The target is a TPR domain-containing protein from Trichomonas vaginalis.

Target sequence: MLLSDNIELCEKAIQIGFSSSFTSLSSSLQYVLIRLLCKANRLIDALQCIKMLLHKRPQYAEVWFTLGLIYTFGAQYDEALHAFQKSILFKPNLIEAWANIGTIFELKPEKGDAMQLYKKAMDVTKAQVYFRQKLELLESSIESKPVFVELNDTDYFITPGKEQEIEYLKKVPVIPQNLLTLI

Starting antibody Fv, numbered sequentially along each chain: VH: QVQLPESGPRLVKPSETLSLTCSVSGESISSSRFSWTWIRQHPGKGLEWIGNIHYSGSTNYSPSLKTRLTISIDTSKNQFYLRLNSATAADTAVYYCARLPSEGSRDNILVYENVVWGQGTTVTVSS VL: DIVMTQSPLSLPVTPGEPASISCRSSQSLLKDDSTDYLDWYLQKPGQSPQLLIYLVKVRASGVPDRFSGSGSGTYFTLKISRVEAEDVGVYYCMQSVQYPYTFGQGTKVEIK

Folding the sequences together gives this model.
């Protein structure tokens, strides 16, 4: 039941992302649609929606984070780093953004930037256990493969305050448009 | 630990050249992420940005000082320099060197975490 | 040149009380990358300036969380939630949007 509801909602999000109705939605609904497009692996459509939302709300930390993740899928780490840094500039306690910046730095042969970044992250986020463990692995010379993390704000489909927004999205009319001109 | 001690004559006569050295210790001056900056503070006054140099040799100068000002760098000595010609009493100040983010790194949090200022050196221009 | 104007220029405070310093720029510090290039420095008596807050709101390492920054465009604020004796000194805002970089006049914070 929940899986089929998620698939149907993802299909609706794709339709809305291609319509002029997207721009009339609240910023929180636009963010939900972007996340649904990402879950549906519609990354080009998600980028178009992100561009529109960031034009309207340039300091939206979670949208910058999502953009950073999309860049990591294409191994565009300079662009990803920029997006994740914007995310923590606007929301300094976003632990996942610090973690992903650290992951990008760990991909370099020199680990000094990663270690300095994790020390700063401990100071800012108070997530001492996670970042201390990362520092200890780097200091021990134990080889590990760092991974990118997703934002844990997730259950828009289950969260009580988000259920009403999801139901609203199912009712938004689909209007044909030419949003796919970017690629 | 990175340090930026300033050195040079503490007394300069009017019309002579004010010359200062910033010695960078603890890390290399050859970094694309930073600009090497001179800043001064007149007695009892605020801070004034003078100019900077990138390790590539590219410079930017305050327009008010540009005609008298030369900033240079010697990467082999890990030093950069201030030269201000035709000194006047108005040039009496505390002079600081600083490692600040370069233009391409101004949005990089890690680069900001590595901003460093020298202790400052007082230069008096007096006969 | 971008003119940076601080207010107040002198700020006597009682320990334990909040303090607020404003900085206004003659041009927007917001660039097309959606970042405001505004930093705050503290110069304690007899010391060189130290970076307190960069890019409007990010505290430098070692800076206590009683310091916070806010603002965008042409108007920015530094707040100290509870002033301590070690917070005395002169506070400067600085823009790094364009050359020449420029500082505010400074705000002298001192204990009443």
């Amino acid at each position: 039941m929940l899986l089929s509801d998620n698939i149907e909602l993802c299909e609706k999000a794709i339709q809305i992302g291609f319509s002029s109705s997207f721009t009339s939605l609240s910023s929180s609904l636009q963010y939900v649609l972007i996340r649904l497009l990402c879950k549906a692996n519609r990354l080009i459509d998600a980028l178009q929606c992100i561009k529109m939302l960031l034009h309207k709300r340039p300091q939206y930390a979670e949208v910058w984070f999502t953009l950073g993740l999309i860049y990591t899928f294409g191994a565009q780490y300079d662009e990803a780093l920029h997006a994740f840094q914007k995310s923590i500039l606007f929301k300094p306690n976003l632990i996942e953004a610090w973690a992903n910046i650290g992951t990008i730095f760990e991909l370099k042969p020199e680990k000094g930037d990663a270690m300095q970044l994790y020390k700063k992250a401990m100071d800012v986020t108070k997530a001492q256990v996670y970042f201390r463990q990362k520092l200890e692995l780097l200091e021990s010379s134990i080889e590990s493969k760092p991974v990118f993390v997703e934002l844990n704000d997730t259950d828009y489909f289950i969260t009580p305050g988000k259920e009403q927004e999801i139901e609203y999205l199912k009712k938004v009319p689909v209007i044909p448009q030419n949003l796919l001109t970017l690629i | 630990q990175v340090q930026l001690p300033e050195s040079g004559p503490r007394l300069v006569k009017p019309s002579e050249t004010l010359s200062l050295t910033c010695s960078v210790s603890g890390e290399s001056i050859s970094s694309s992420r930073f600009s090497w900056t001179w800043i001064r503070q007149h007695p009892g006054k605020g801070l004034e940005w003078i100019g900077n140099i990138h390790y590539s040799g590219s410079t930017n100068y305050s327009p008010s000082l540009k005609t008298r000002l030369t900033i240079s760098i010697d990467t082999s000595k890990n030093q950069f320099y201030l030269r201000l010609n035709s000194a006047t009493a108005a040039d009496t100040a505390v002079y600081y060197c600083a490692r600040l983010p370069s233009e391409g790194s101004r949005d990089n949090i890690l680069v900001y975490e590595n901003v460093v200022w020298g202790q400052g050196t007082t230069v008096t221009v007096s006969s | 040149d971008i003119v940076m104007t601080q207010s107040p220029l002198s700020l006597p405070v009682t320990p334990g009380e909040p303090a607020s310093i404003s900085c206004r720029s003659s041009q927007s510090l917001l660039k097309d990358d959606s970042t405001d290039y505004l930093d705050w420095y503290l110069q304690k008596p007899g010391q060189s300036p130290q970076l307190l807050i960069y890019l409007v709101k990010v505290r430098a390492s070692g800076v206590p969380d009683r310091f916070s920054g806010s603002g965008s465009g042409t108007y920015f604020t530094l707040k100290i939630s509870r002033v301590e004796a070690e917070d005395v000194g002169v506070y400067y805002c600085m823009q790094s949007v364009q050359y020449p970089y420029t500082f505010g006049q400074g705000t002298k914070v001192e204990i009443k």

All structures and effects on binding here are computed predictions, not measurements.

Taken on its own, changing heavy asparagine 108 to leucine in CDR-H3 is predicted to favor binding strongly. Asn108 only grazes target Gln85, whereas Leu108 forms a backbone hydrogen bond with it. Heavy Arg106 gains a similar bond, heavy Ile109 settles against Gln85, and heavy Asp107 meets target Phe105. Two links disappear: the hydrogen bond from Asp107 to target His82, and the salt bridge from light Asp33 to target Lys86. Since the new bonds involve backbone, leucine probably helps by reseating the loop. This design becomes the template.

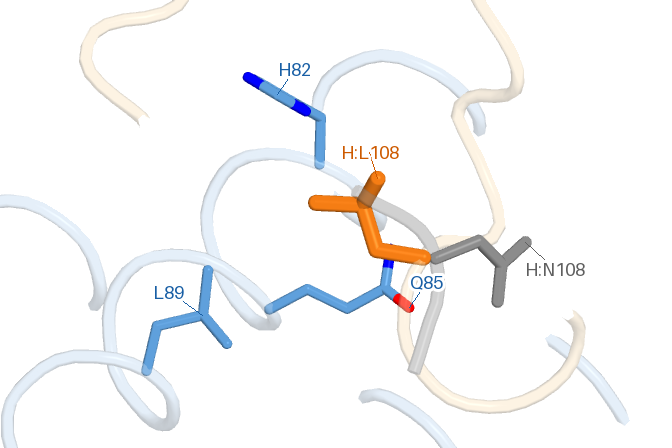
Heavy asparagine 108 to leucine, with the old side chain gray, the new one orange, and target His82, Gln85 and Leu89 blue. Throughout, dashed lines are the polar contacts of just the one model drawn; only those that persist from model to model count as bonds in the text.

Next is heavy asparagine 114 to glutamate in the same loop: likely a much poorer binder than the template. Asn114 hydrogen-bonds to target Gln116, and with glutamate the complex cannot be placed reliably. Glutamate is longer, charged and unable to donate a hydrogen bond, any of which could spoil the pairing.

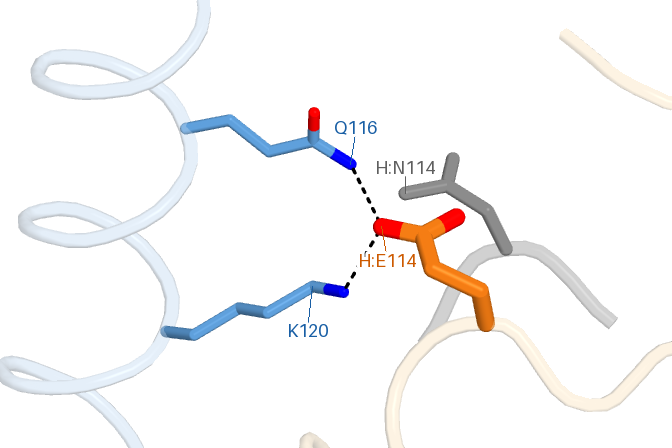
Heavy asparagine 114 to glutamate, beside target Gln116 and Lys120.

If heavy glutamate 113 becomes threonine, the complex is expected to form far less readily. Glu113, also in CDR-H3, lies against target Lys120 and makes a salt bridge with it. The variant has no dependable bound structure, but short, neutral threonine presumably lacks both the reach and the charge for this job.

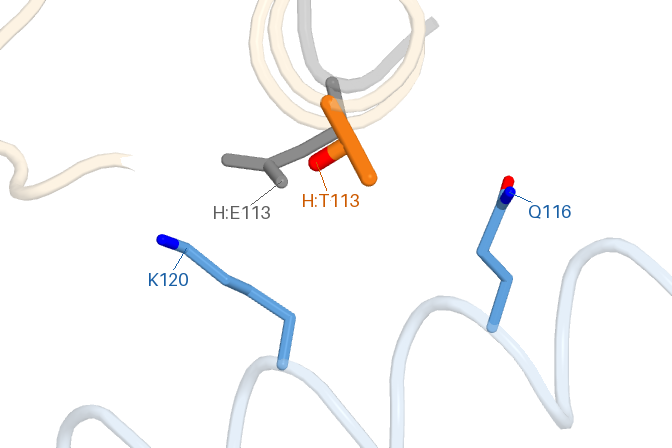
Heavy glutamate 113 to threonine, near target Gln116 and Lys120.

In the computational screen, heavy leucine 110 to tryptophan together with light serine 34 to tyrosine is predicted to weaken binding greatly. Leu110 in CDR-H3 nestles among target Phe105, Asp113, Gln116 and Leu117, while Ser34 in CDR-L1 has a backbone hydrogen bond with target Lys86. The new arrangement is too uncertain to read. Either ring could crowd its site, and the trial cannot separate them.

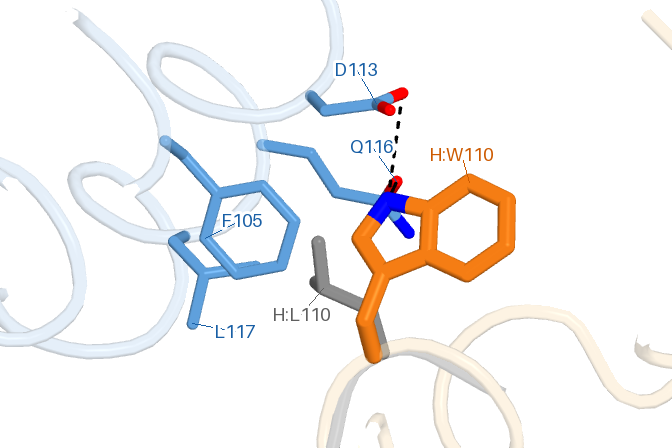
Heavy leucine 110 to tryptophan, among target Phe105, Asp113, Gln116 and Leu117.

By itself, light lysine 57 to tyrosine in CDR-L2 appears to disfavor predicted binding. Lys57 has little contact with target Leu89 and Phe90, whereas tyrosine rests on Phe90 and hydrogen-bonds to target Gln59. These added contacts do not explain the decline, and the lysine stays.

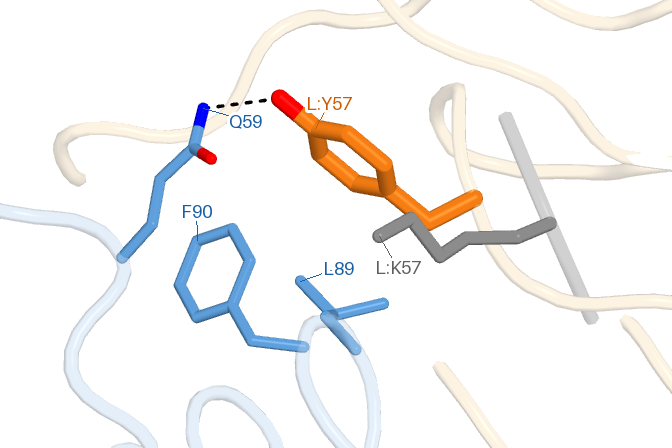
Light lysine 57 to tyrosine, with target Gln59, Leu89 and Phe90.

Heavy aspartate 107 to leucine with heavy leucine 110 to phenylalanine: likely a far weaker binder than the template. Leu107 keeps the contact with target Phe105, adds target Leu81 and removes a negative charge near target Asp113. Phe110, however, retains only target Asp113 and Gln116, losing the hydrophobic partners Phe105 and Leu117. New contacts from light Val58 to target Leu89 and light Ser61 to target Lys120 do not compensate. The ring may fit poorly, though neither change is isolated.

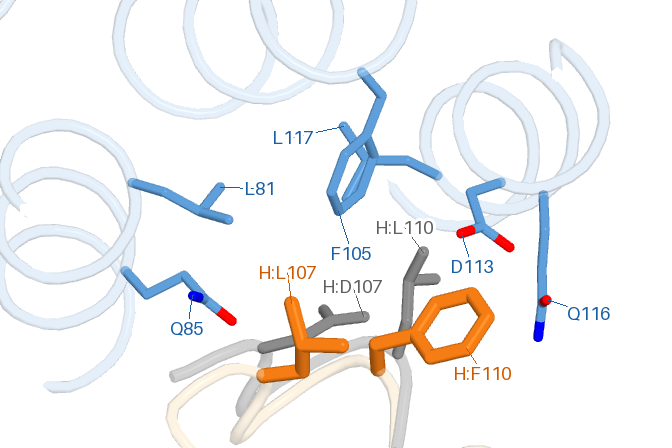
Heavy aspartate 107 to leucine and leucine 110 to phenylalanine, with target Leu81, Phe105, Asp113 and Leu117.

If light aspartate 33 becomes leucine and light leucine 55 becomes threonine, the modelled complex forms much less readily. Asp33 in CDR-L1 has a backbone hydrogen bond with target Lys86, and Leu55 in CDR-L2 leans on target Leu89. No trustworthy structure emerges. Losing an acid near a lysine and shrinking a hydrophobic contact are both plausible causes.

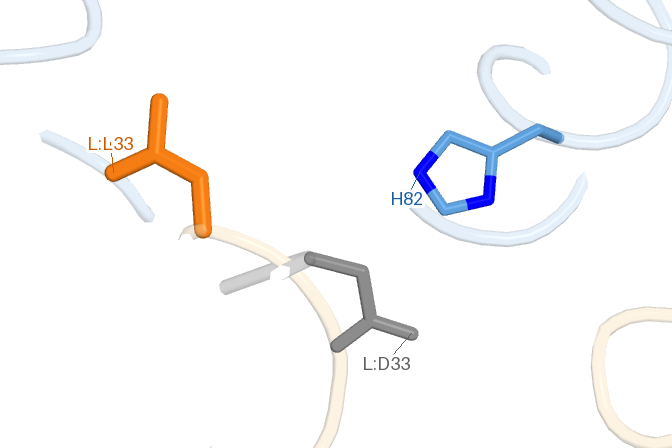
Light aspartate 33 to leucine, near target His82.

Heavy aspartate 107 to asparagine is predicted to weaken binding. It removes the like-charge pairing with target Asp113 and gains a backbone hydrogen bond with target Gln85, while light Lys57 bonds to the backbone of target Leu89. Yet position 107 leaves target Phe105, and the contacts that heavy Arg106, Leu108 and Ile109 gained with Gln85 in the first trial vanish. Aspartate may help hold the loop's shape despite the apparent repulsion.

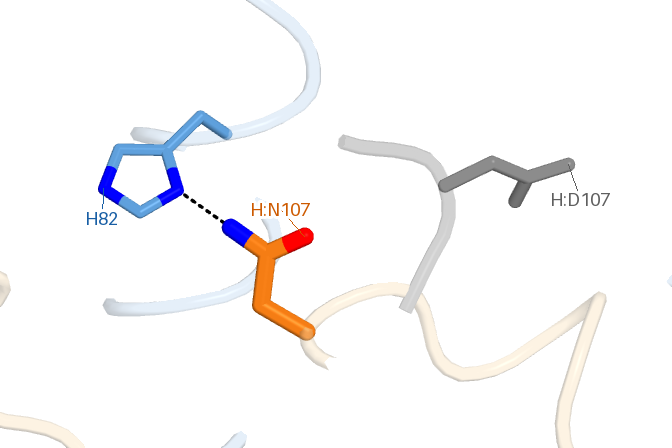
Heavy aspartate 107 to asparagine near target His82, with the old binder laid onto the new pose.

Taken together, heavy isoleucine 109 to leucine and heavy glutamate 113 to phenylalanine appear to disfavor modelled binding sharply. Ile109 has a backbone hydrogen bond with target Gln85 and fits against it, Ile88 and Trp98, while Glu113 pairs with target Lys120. The variant's placement is unresolved. Losing the salt bridge could suffice, as the threonine trial suggests, so the effect of Leu109 remains unknown.

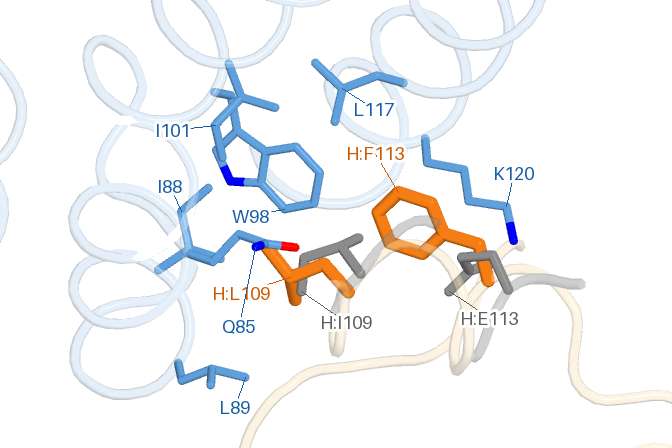
Heavy isoleucine 109 to leucine and glutamate 113 to phenylalanine, with target Gln85, Ile88, Trp98 and Lys120.

Light serine 34 to threonine with light serine 61 to glycine: likely a much poorer binder than the template. Thr34 still hydrogen-bonds to target Lys86 and now reaches target Trp64, while position 61 in CDR-L2 only skims target Lys120 either way. Light Asp33 loses its backbone bond with Lys86, and heavy Ile109 its packing against target Gln85. Glycine might loosen its loop, but the cost cannot be assigned to either change.

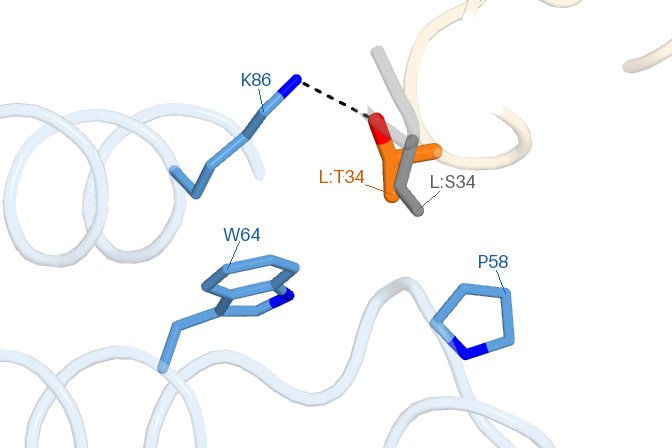
Light serine 34 to threonine, beside target Pro58, Trp64 and Lys86.

If light leucine 55 becomes glutamine, the complex is expected to form far less readily. The model no longer finds a convincing arrangement. Leu55 covers target Leu89, and a polar amide is probably a poor partner for that nonpolar side chain. The threonine substitution here could also have sufficed to undermine its trial.

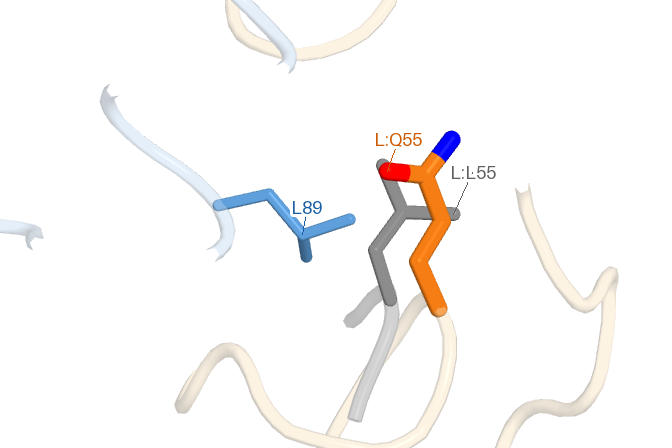
Light leucine 55 to glutamine, facing target Leu89.

In the screen, light alanine 60 to valine in CDR-L2 is predicted to strengthen binding. Both residues sit at the fringe of target Lys120, so direct contact does not explain the gain. Light Lys57 acquires a hydrogen bond to the backbone of target Leu89, and heavy Asp107 leaves target Phe105, suggesting a small repositioning. Val60 joins Leu108 in the template.

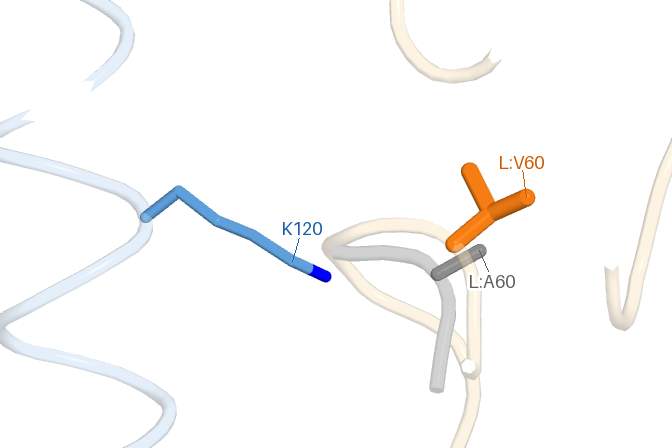
Light alanine 60 to valine, near target Lys120.

On its own, light serine 34 to valine appears to be binding-neutral in the model. Valine lies against target Trp64, Lys86 and Phe90, but both position 34 and light Asp33 lose their backbone hydrogen bonds with Lys86. The nonpolar contact seems just to repay those losses, and the template keeps serine.

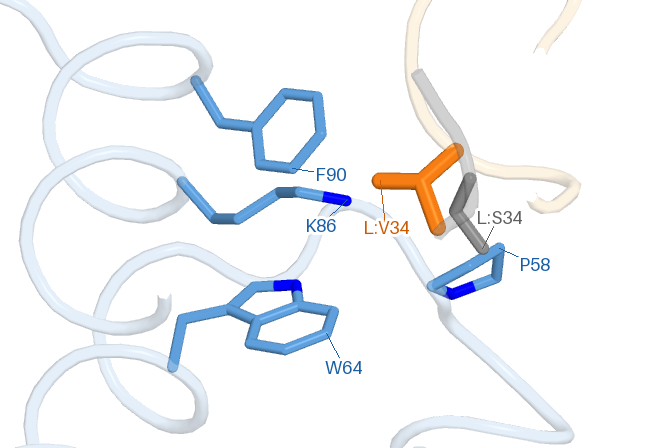
Light serine 34 to valine, among target Pro58, Trp64, Lys86 and Phe90.

Light serine 34 to tyrosine with light tyrosine 54 to arginine: likely a far weaker binder than the template. Ser34 bonds with target Lys86, and the framework residue Tyr54 brushes target Lys120. The variant yields no credible complex. Tyrosine may be too bulky at 34, and arginine may repel Lys120 or disturb the framework, but neither is tested alone.

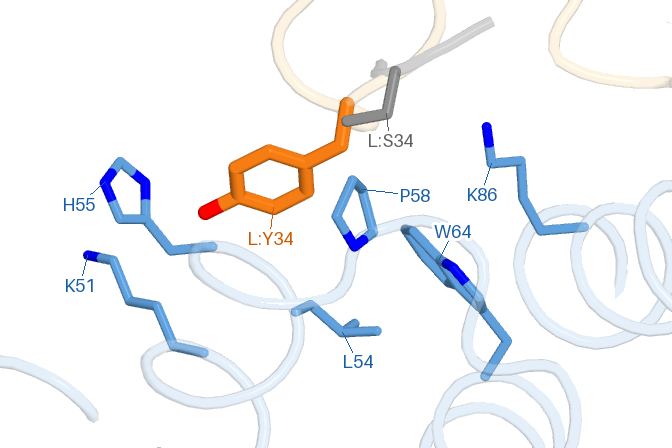
Light serine 34 to tyrosine, with target His55, Pro58, Trp64 and Lys86.

If light threonine 35 becomes isoleucine in CDR-L1, the complex is expected to form about as readily. A hydrogen bond to target Lys86 gives way to packing against Lys86 and target Leu89, and heavy Asp107 returns to target Phe105. The exchange looks even, so the template is unchanged.

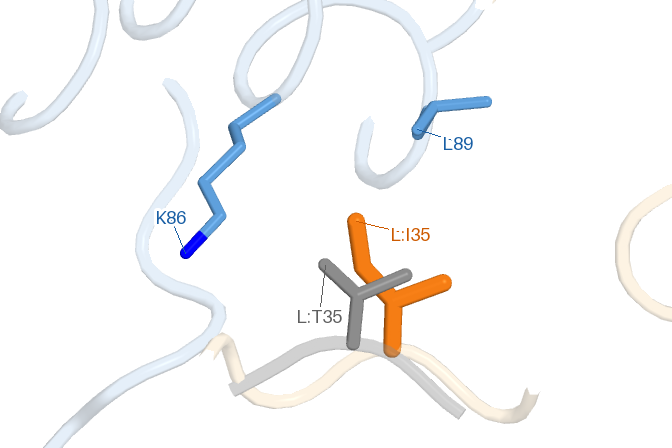
Light threonine 35 to isoleucine, against target Lys86 and Leu89.

Combining light serine 34 to valine with light threonine 35 to isoleucine is predicted to strengthen binding. Hydrogen bonds from light positions 33, 34 and 35 to target Lys86 are lost. Instead, Val34 meets target Trp64 and Phe90, Ile35 meets target Leu89, and both touch Lys86. Each change is neutral alone, so the gain probably comes from a continuous nonpolar surface around the lysine's hydrocarbon stem. Both enter the template.

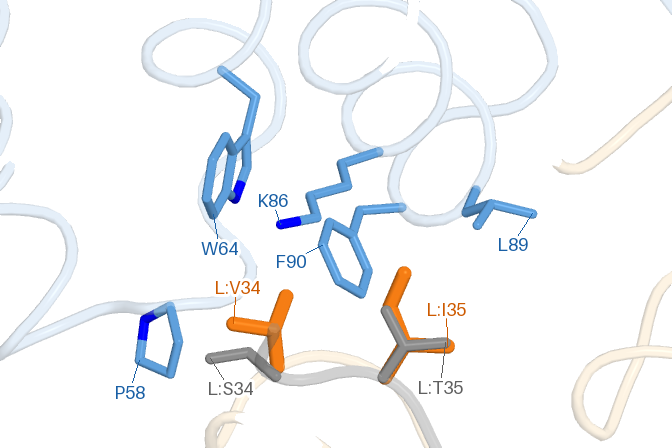
Light serine 34 to valine and threonine 35 to isoleucine, with target Trp64, Lys86, Leu89 and Phe90.

Taken alone, heavy glutamate 113 to glycine appears to disfavor predicted binding heavily. The salt bridge and nearly all contact with target Lys120 go. So do the links from heavy Asn114 to target Gln116, heavy Arg106 to target Asp78, and light Lys57 to target Leu89. Gains elsewhere, including heavy Ile109 on Leu89 and light Val34 on target Pro58, do not compensate. Glu113 seems to anchor the loop, and it stays.

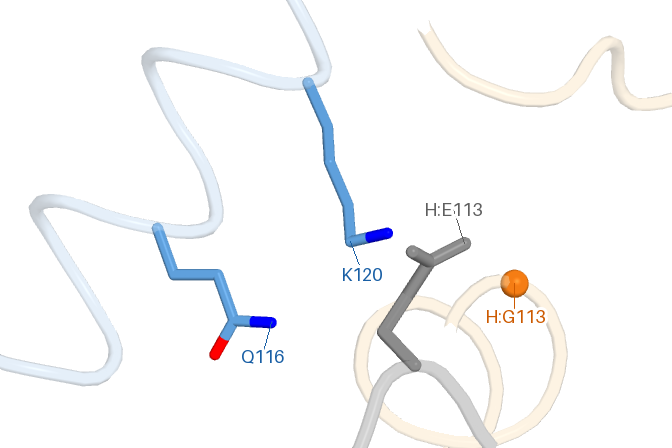
Heavy glutamate 113 to glycine, near target Gln116 and Lys120.

The best design carries heavy Leu108 and light Val34, Ile35 and Val60. Its interface is modelled with confidence, and it is predicted to bind far better than the starting antibody.

Final sequence: VH: QVQLPESGPRLVKPSETLSLTCSVSGESISSSRFSWTWIRQHPGKGLEWIGNIHYSGSTNYSPSLKTRLTISIDTSKNQFYLRLNSATAADTAVYYCARLPSEGSRDLILVYENVVWGQGTTVTVSS VL: DIVMTQSPLSLPVTPGEPASISCRSSQSLLKDDVIDYLDWYLQKPGQSPQLLIYLVKVRVSGVPDRFSGSGSGTYFTLKISRVEAEDVGVYYCMQSVQYPYTFGQGTKVEIK

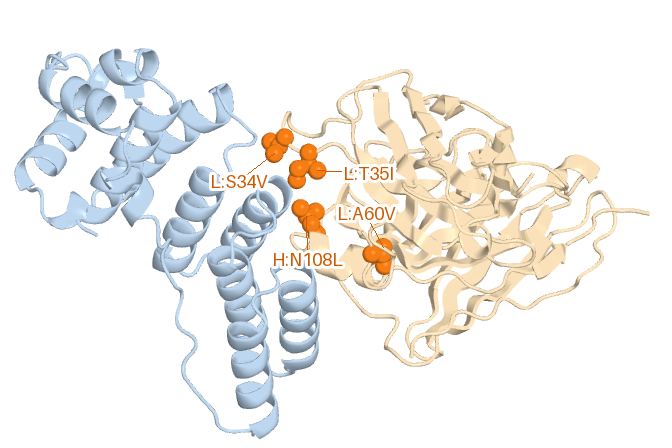
The final complex, with the target pale blue, the binder pale orange and the changed side chains as orange spheres.

The predictions favor a CDR-H3 whose backbone bonds with target Gln85, supported by heavy Arg106, Asp107 and Leu108. They favor aliphatic side chains at heavy 109, against target Ile88 and Trp98, and at heavy 110, against target Phe105 and Leu117. Around these, target Lys120 wants the acid of heavy Glu113, target Gln116 the neutral amide of heavy Asn114, and target Asp113 keeps its salt bridge with heavy Arg33.

On the light chain, the predictions favor leucine at 55 over target Leu89, lysine at 57, valine at 60, and paired branched hydrophobic residues at 34 and 35 covering target Trp64, Lys86, Leu89 and Phe90. They argue against removing the charge at heavy 107 or 113, adding one at heavy 114, or making light 55 polar. Aromatic substitutions also fare poorly, although only light Tyr57 is tested alone.